Q: The target is a bacterial PqqD family protein: MEVNLNPTEARVNIPGDVLFHELDGEAVLLNLQTGKYFGLDPMGTRIWQYLVEYGSPGTVYNKLLEEYDVDAERLRADLLALVDQLEAHGLIRLDPSLDNHESKA

The starting minibinder is: QAELAFEYIIIDFLVTLLRRLKKMAESGEIEERPTKHMRYFSPPTKGELKQFLSKLKNYLRNNPNASPKERRRIERIIKNLEKRLAQ

Structure prediction before any mutation:
């Protein structure tokens, strides 16, 4: 039995101890709790801004597909890998709002 | 009077980190990439952290009437910086 939530259906929350600033399409993130610093390239920065705005990786995925002429499978993989690393470093928190696999009704 | 608040001190520091990231990329220095769009790189030096810490402490000293919410946020940042500098 797997307890595995689809990250694209999770709700994204930004911890209050995370600082962000964007300049010229790139960004830095600072986790105040760990003192670790991260850079985001232009695509990563856009993903972060959409995560903050929409709160859902699935919505962000659809927005990016509309904005960029990119392979959908590769975009999904890149988005999920970034979301995973953001969570692993405490830069976001994923709140599983669904009971395993049901869509919101 | 300055309309610049505590946020400007943080932004100035973060911009400094961003500019360092850009310089490292231009020089071809080796960086860790947890994933394609994200980089981890050498943290700021202790000197840079001490300077940021000093600016935050000066802000609190010069702004005794800062809101409780703002003061708590600044104090949390200071505590984290002091913890890192003690390592």
């Amino acid at each position: 039995m797997e307890v595995n939530l689809n990250p694209t259906e999770a709700r994204v929350n930004i911890p209050g101890d995370v600082l962000f600033h964007e300049l010229d399409g790139e960004a830095v993130l600072l986790n105040l709790q760990t003192g670790k610093y991260f850079g985001l390239d232009p695509m990563g920065t856009r993903i972060w801004q959409y995560l903050v705005e929409y709160g859902s990786p699935g919505t962000v995925y659809n927005k990016l597909l509309e904005e960029y002429d990119v392979d959908a499978e590769r975009l999904r993989a890149d988005l999920l890998a970034l979301v995973d690393q953001l969570e692993a470093h405490g830069l976001i928190r994923l709140d599983p709002s669904l009971d395993n696999h049901e869509s919101k009704a | 009077q300055a309309e610049l608040a505590f946020e400007y001190i943080i932004i100035d520091f973060l911009v400094t980190l961003l500019r360092r990231l850009k310089k490292m990329a231009e020089s071809g220095e080796i960086e860790e990439r947890p994933t394609k769009h994200m980089r981890y790189f050498s943290p700021p030096t202790k000197g840079e952290l001490k300077q940021f810490l000093s600016k935050l402490k000066n802000y609190l000293r010069n702004n005794p009437n800062a809101s409780p919410k703002e003061r708590r946020r600044i104090e949390r940042i200071i505590k984290n910086l002091e913890k890192r500098l003690a390592q």

All structures and outcomes here are unverified model predictions, not measurements.

What's the binding outcome of changing the binder with Leu14Trp, Arg39Ala and Ile77Trp?

A: A large predicted reduction. In the parent, Leu14 nestles among the target's Leu19, Phe20, His21, Val28 and Leu30, Arg39 pairs backbones with target Gly39, and Ile77 touches target Leu32. The variant cannot be placed reliably, so its contacts offer no explanation.

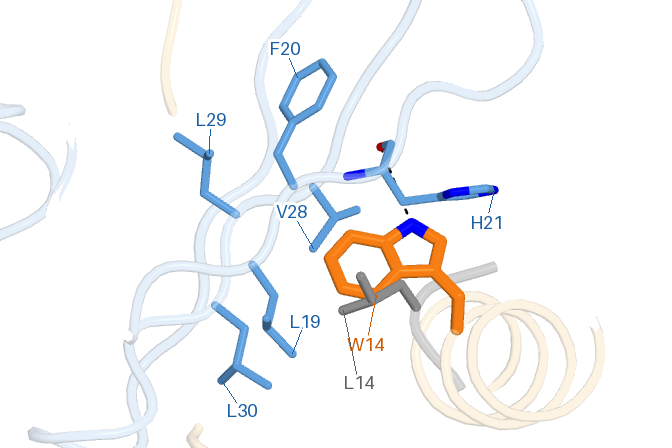
Leu14Trp near target Leu19, His21, Val28 and Leu30, with the old side chain gray, the new one orange and target residues blue. The close-ups each come from a single predicted structure, whose polar contacts are dashed; the text counts only contacts that most of the models share.

Q: Is the variant with Leu14Trp, Asn80Thr and Arg84His a stronger binder than the parent, or a weaker one?

A: A weaker one, by prediction. Trp14 loses the target's Phe20, and binder Leu18 and Leu21 each lose a contact, perhaps because the bulky ring shifts the first helix. Thr80 still touches target Leu32, while His84 drops a hydrogen bond to target Thr34's backbone. No single change can be blamed.

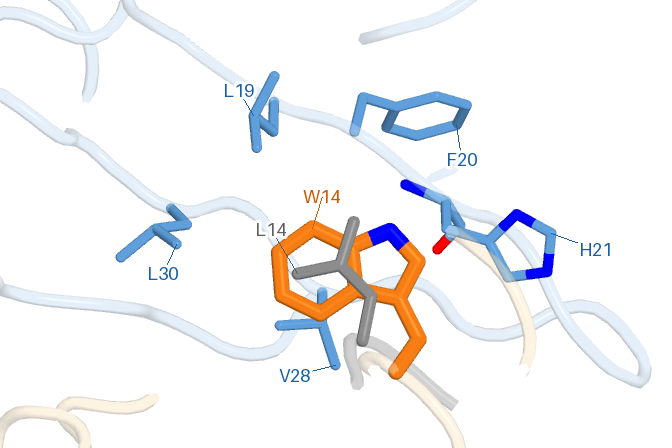
Leu14Trp beside target Leu19, Phe20, His21, Val28 and Leu30.

Q: Estimate whether Phe41Leu with Ile77Phe improves, impairs or maintains binding.

A: Likely maintains, so the parent stays. Strand residue 41 extends from the target's Phe38 to Val28, Tyr37 and Gly39, and Phe77 adds target Leu19. Binder Leu14 loses target Val28, however, and the extra contacts bring no predicted gain.

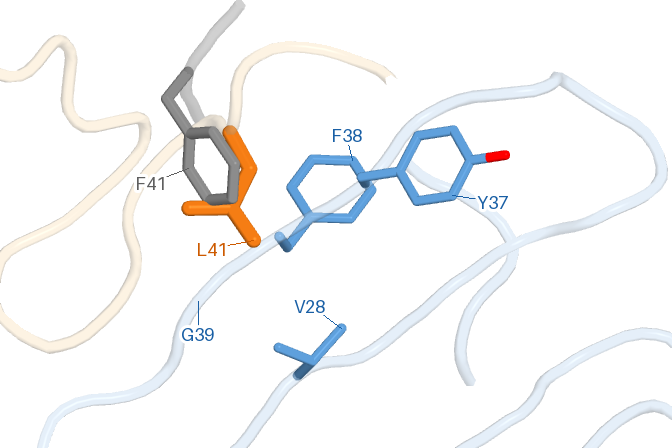
Phe41Leu with target Val28, Tyr37, Phe38 and Gly39.

Q: Rate Pro43Glu as a modification to binding.

A: Beneficial, most likely, and this becomes the parent. Pro43 only grazes the target's Tyr37, whereas Glu43 lies against its Gly35 and Lys36, and binder Ser42 gains a backbone hydrogen bond with Tyr37. Proline restricts the backbone and lacks an amide hydrogen, so removing it probably helps the two strands pair.

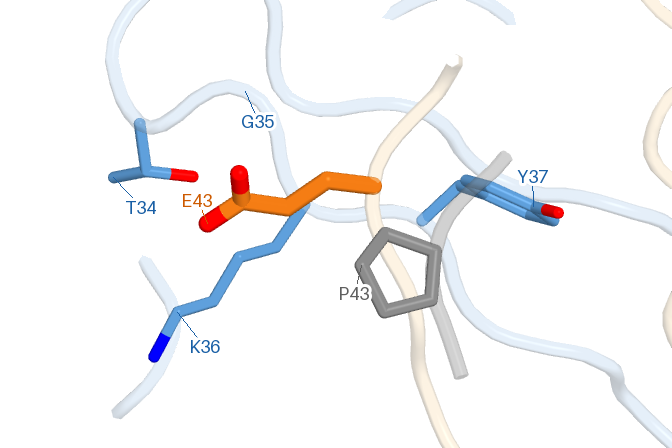
Pro43Glu alongside target Gly35, Lys36 and Tyr37.

Q: Is the Leu18Lys variant worse at binding than the parent?

A: Yes, it is predicted to be worse. Leu18, on the first helix, rests on the target's Leu23 and Val28. Lys18 keeps Val28 but trades Leu23 for Glu26 without forming a salt bridge. A charged side chain seems a poor fit for this greasy patch.

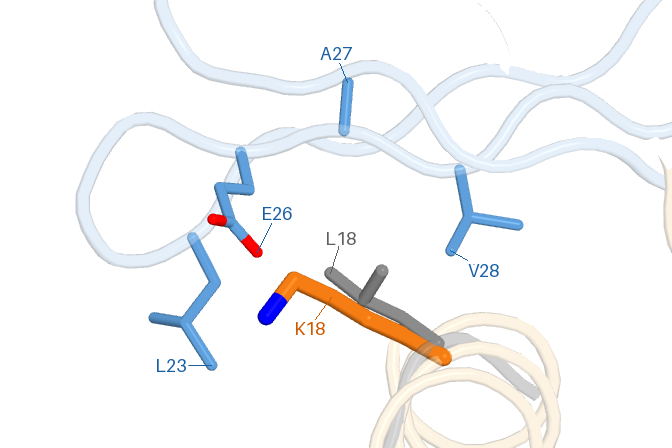
Leu18Lys near target Leu23, Glu26 and Val28.

Q: How should the Leu81Arg variant rank against the parent?

A: Below it in predicted binding. Leu81, on the third helix, hardly reaches the target's Leu32. Arg81 hydrogen-bonds to the backbone of Leu32 and Gln33, but binder Asn80 and Arg84 lose their contacts with those residues. The arginine may simply displace its neighbours.

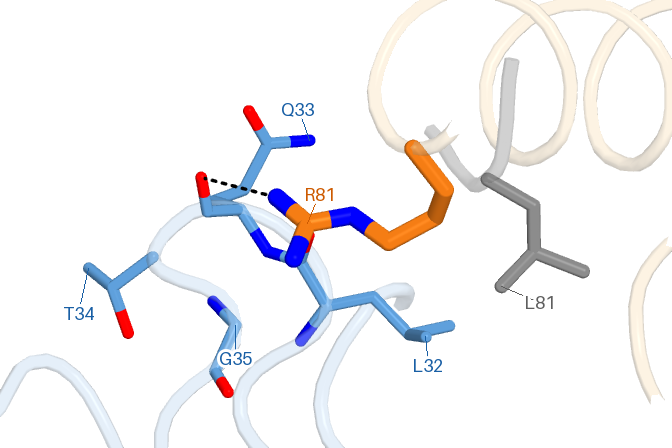
Leu81Arg by the target loop from Leu32 to Gly35.

Q: What's the binding outcome of Met38Asn with Phe41Trp?

A: A predicted reduction. Met38, in a binder loop, sits in a hydrophobic pocket made by the target's Phe38, Leu40, Leu82 and Leu86, which the short, polar Asn38 only skims. Trp41 keeps the old contacts with target Lys36 and Phe38, making the emptied pocket the likelier cause.

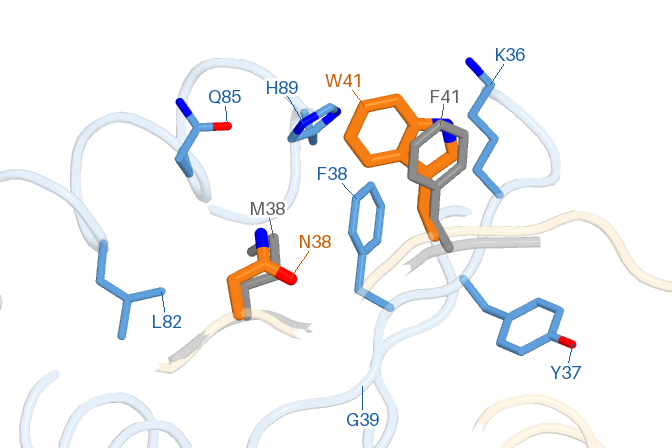
Met38Asn and Phe41Trp with target Lys36, Phe38, Leu82 and Gln85.

Q: Does Leu17Arg with Arg84Val make a stronger binder or a weaker one?

A: A much weaker one, the model predicts. Arg17 still meets the target's Tyr37 but brings charge to a hydrophobic contact. Val84 loses the hydrogen bonds to the backbone of target Gln33 and Thr34, and binder Ser42 unpairs from Tyr37. Either change could be responsible.

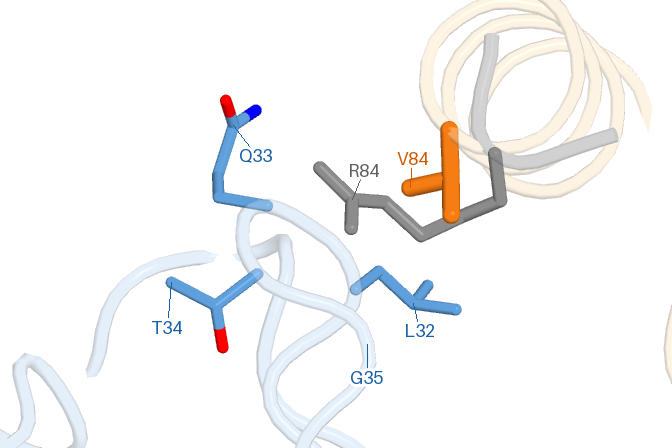
Arg84Val near target Leu32, Gln33, Thr34 and Gly35.

Q: Estimate the effect on binding of Met38Ile with Pro44Leu.

A: It likely improves, and both changes carry forward. Ile38 keeps the target's Phe38, Leu40 and Leu82, though not Leu86. Leu44 retains proline's contacts with target Leu30 and Tyr37 and adds a backbone hydrogen bond to Gly35, while binder Tyr40 pairs with target Gly39. Longer strand pairing is a plausible reason, though neither change is isolated.

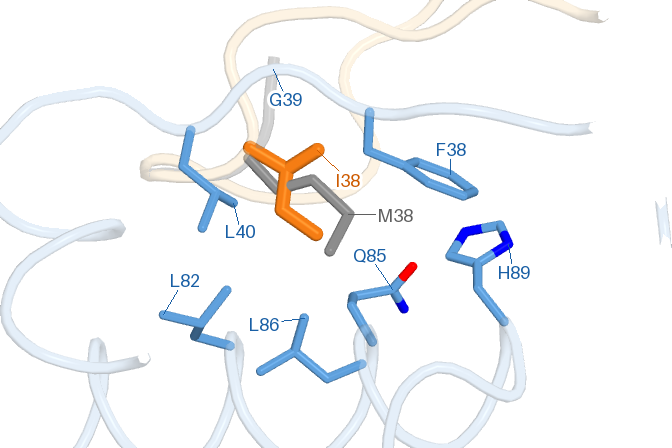
Met38Ile among target Phe38, Leu40, Leu82 and Leu86.

Q: Rate Arg20Phe, Lys36Thr and Leu44Asp together.

A: Very harmful, most likely. Phe20 cannot make arginine's hydrogen bond to the target's Tyr37, and Thr36 gives up a salt bridge with target Asp78. Asp44 loses all steady contact, plausibly because a carboxylate is ill suited to the hydrophobic surface of target Leu30 and Tyr37.

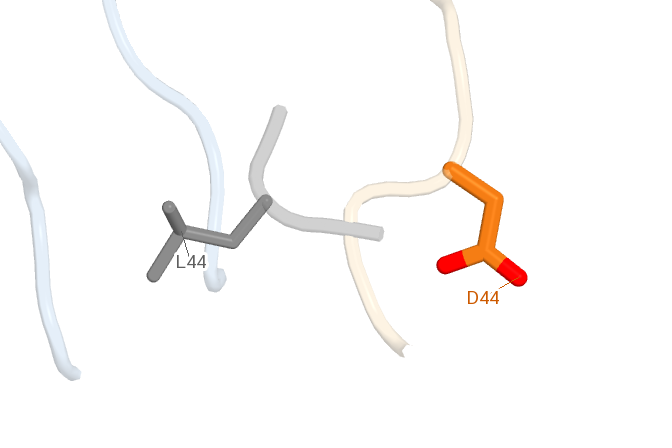
Leu44Asp, with the old binder laid onto the new pose and no target residue close enough to draw.

Q: Is the Arg39Lys variant worse at binding than the parent?

A: No, it is predicted to be equivalent, and Arg39 stays. Both residues pair backbones with the target's Gly39 and touch its Asp41. Lysine adds a salt bridge to target Glu26, perhaps too exposed to matter.

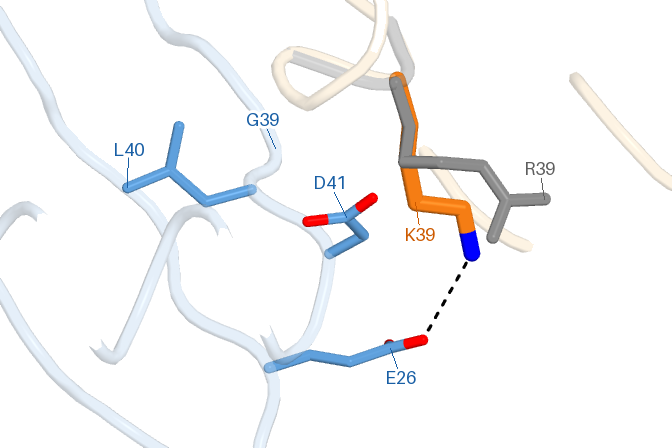
Arg39Lys with target Glu26, Gly39 and Asp41.

Q: How should the variant with Pro34Lys, His37Met and Phe41Glu rank?

A: Above the parent in predicted binding, so it takes over. Met37 gives up histidine's side-chain hydrogen bond to the target's Asp41 but keeps the backbone one, and adds Ile47 and Asp78 to its contacts with Met43, Gly44 and Leu82. A flexible, nonpolar side chain may fill this site better, though the credit cannot be separated. Lys34 leaves target Gln85, and Glu41 still touches target Phe38. Binder Arg39 gains a salt bridge with Asp41, while binder Lys36 loses its own with Asp78.

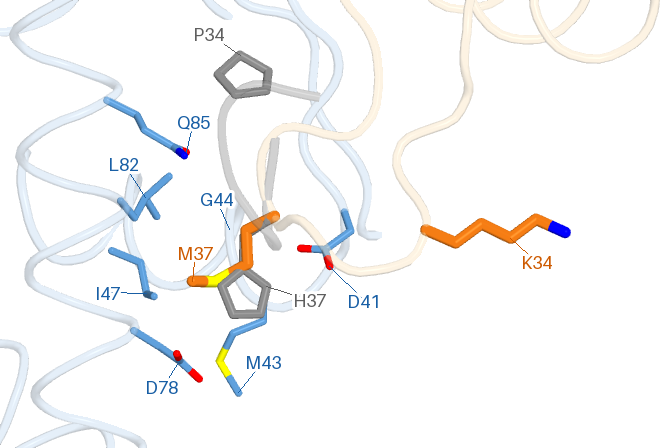
His37Met and Pro34Lys with target Asp41, Met43, Ile47, Leu82 and Gln85.

Q: What's the binding outcome of Leu21Trp, Asn80Glu and Arg84Gln?

A: A large predicted reduction. Leu21 lies on the target's Tyr37 and Phe38, and Trp21 leaves both. Glu80 replaces hydrogen bonds to target Asp17 and Gln33 with a negative charge near Asp17, probably repulsive. Gln84 still bonds to the target's backbone, at Gln33 instead of Thr34.

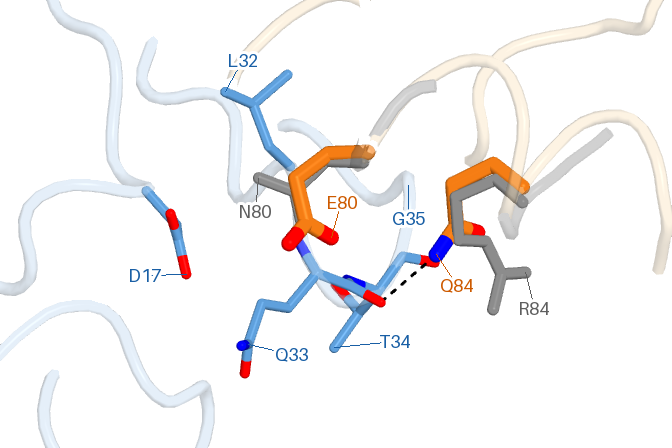
Arg84Gln and Asn80Glu near target Asp17, Leu32, Gln33 and Thr34.

Q: Stronger or weaker than the parent: Arg39His with Ser42Tyr?

A: Weaker, by prediction. Both strand positions keep their backbone hydrogen bonds, but His39 loses the salt bridge to the target's Asp41, and binder Leu21 slips off target Phe38. The lost charge or the added bulk at 42 could account for it.

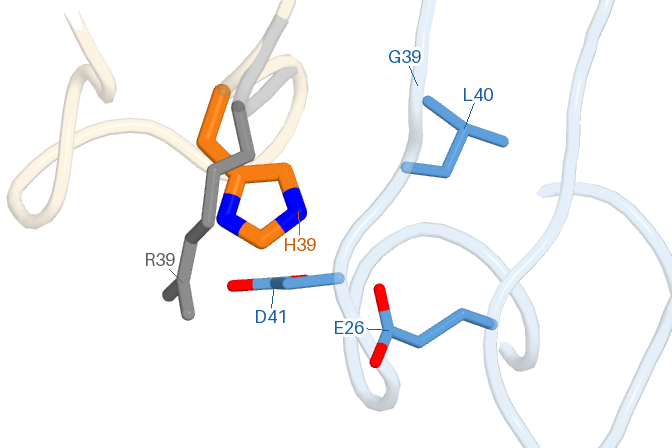
Arg39His beside target Gly39, Leu40 and Asp41.

Q: Estimate whether Tyr40His, Glu43Asp and Arg84Ala improve, impair or maintain binding.

A: They likely impair it greatly. His40 keeps its backbone bond to the target's Gly39 but no longer packs there, Ala84 leaves target Thr34, and binder Arg39 loses its salt bridge. Asp43 forms one with target Lys36, apparently too little to compensate.

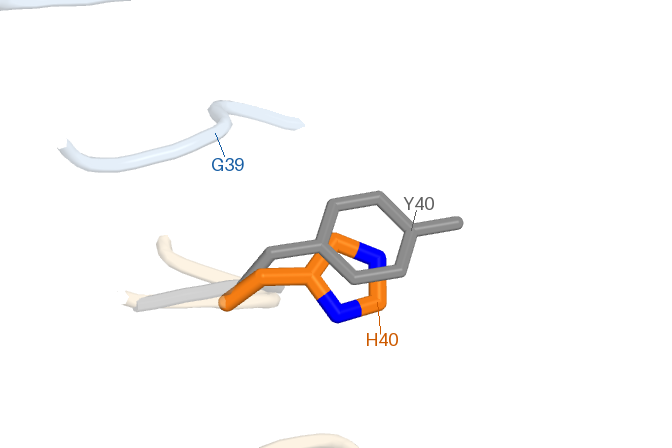
Tyr40His next to target Gly39.

Q: Rate Ile38His with Ser42Val.

A: Very harmful, most likely. Val42 preserves serine's contacts with the target's Tyr37. His38, however, loses hold of target Phe38, Leu40, Leu82 and Gln85, and neighbouring Met37 sheds contacts too. As with asparagine, the pocket appears to disfavor a polar side chain.

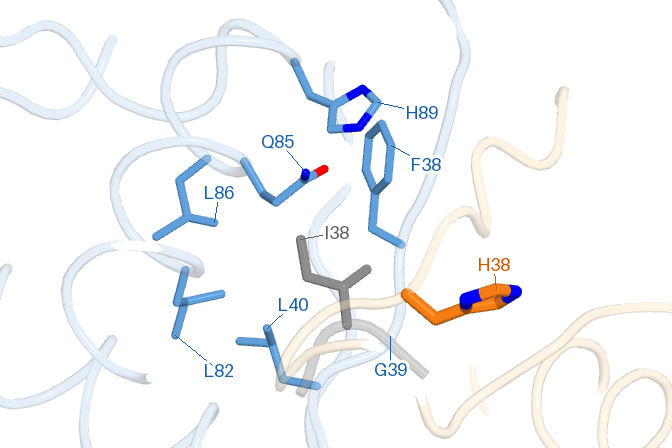
Ile38His with target Phe38, Leu40, Leu82 and Gln85.

Q: Is the Arg84Leu variant worse at binding than the parent?

A: No, it is expected to be equivalent, and the parent is kept. Leu84 loses the hydrogen bond to the target's Thr34 but lies against Thr34 and Gly35. That bond thus looks dispensable, and its loss alone probably doesn't explain the earlier declines involving position 84.

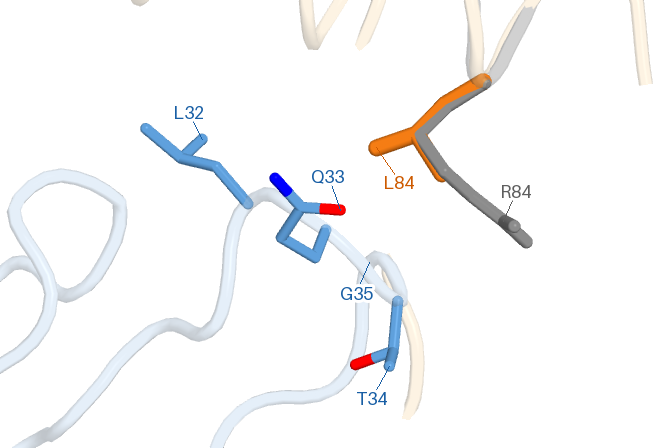
Arg84Leu by target Thr34 and Gly35.

Q: How should the Val15Thr variant rank?

A: Level with the parent in predicted binding, so Val15 remains. Valine touches the target's Leu23, while the similarly shaped threonine only brushes His21 and Leu23. This first-helix contact seems to contribute little.

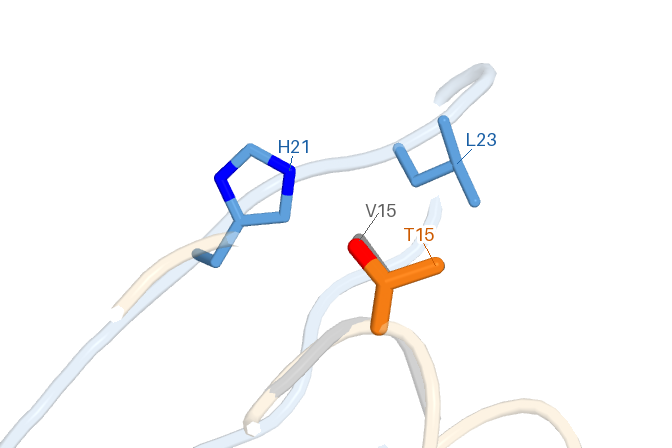
Val15Thr near target His21 and Leu23.

Q: Which design is best overall?

A: The one carrying Pro34Lys, His37Met, Met38Ile, Phe41Glu, Pro43Glu and Pro44Leu. It is predicted to bind far better than the start, with a confidently modelled interface.

Its sequence is: QAELAFEYIIIDFLVTLLRRLKKMAESGEIEERKTKMIRYESELTKGELKQFLSKLKNYLRNNPNASPKERRRIERIIKNLEKRLAQ

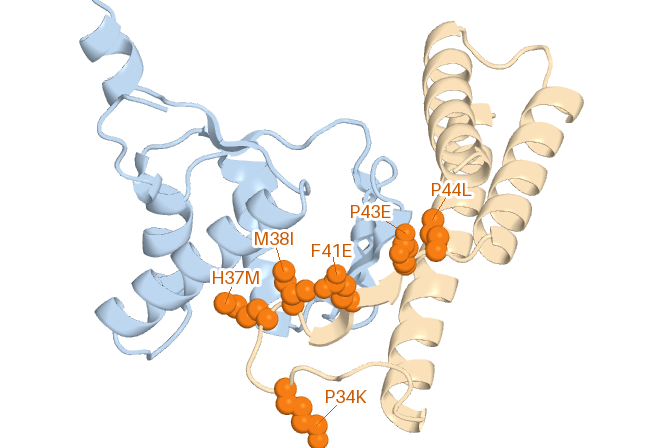
The final complex, with the target pale blue, the binder pale orange and the changed side chains as orange spheres.

Q: What does this target want from a binder?

A: The predictions favor a binder whose residues 37 to 44 pair backbones along the target's Gly35 to Asp41, without proline at 43 or 44. They favor hydrophobic side chains on that stretch: Met37 toward target Met43 and Ile47, Ile38 in the pocket of target Phe38, Leu40 and Leu82, and Leu44 on target Leu30 and Tyr37. Arginine or lysine suits 39, near target Asp41, while 41 tolerates varied residues.

On the first helix, the favored design keeps leucines at 14, 17, 18 and 21, covering the target's Leu19, Val28, Leu30 and Tyr37. On the third, it keeps Asn80 bonded to target Asp17 and Gln33, with arginine or leucine at 84.

The predictions argue against lysine at 18 and arginine at 81. Less certainly, since these changes come in groups, they argue against tryptophan at 14 or 21, polar residues at 38, charge at 17 or 44, and an acid at 80.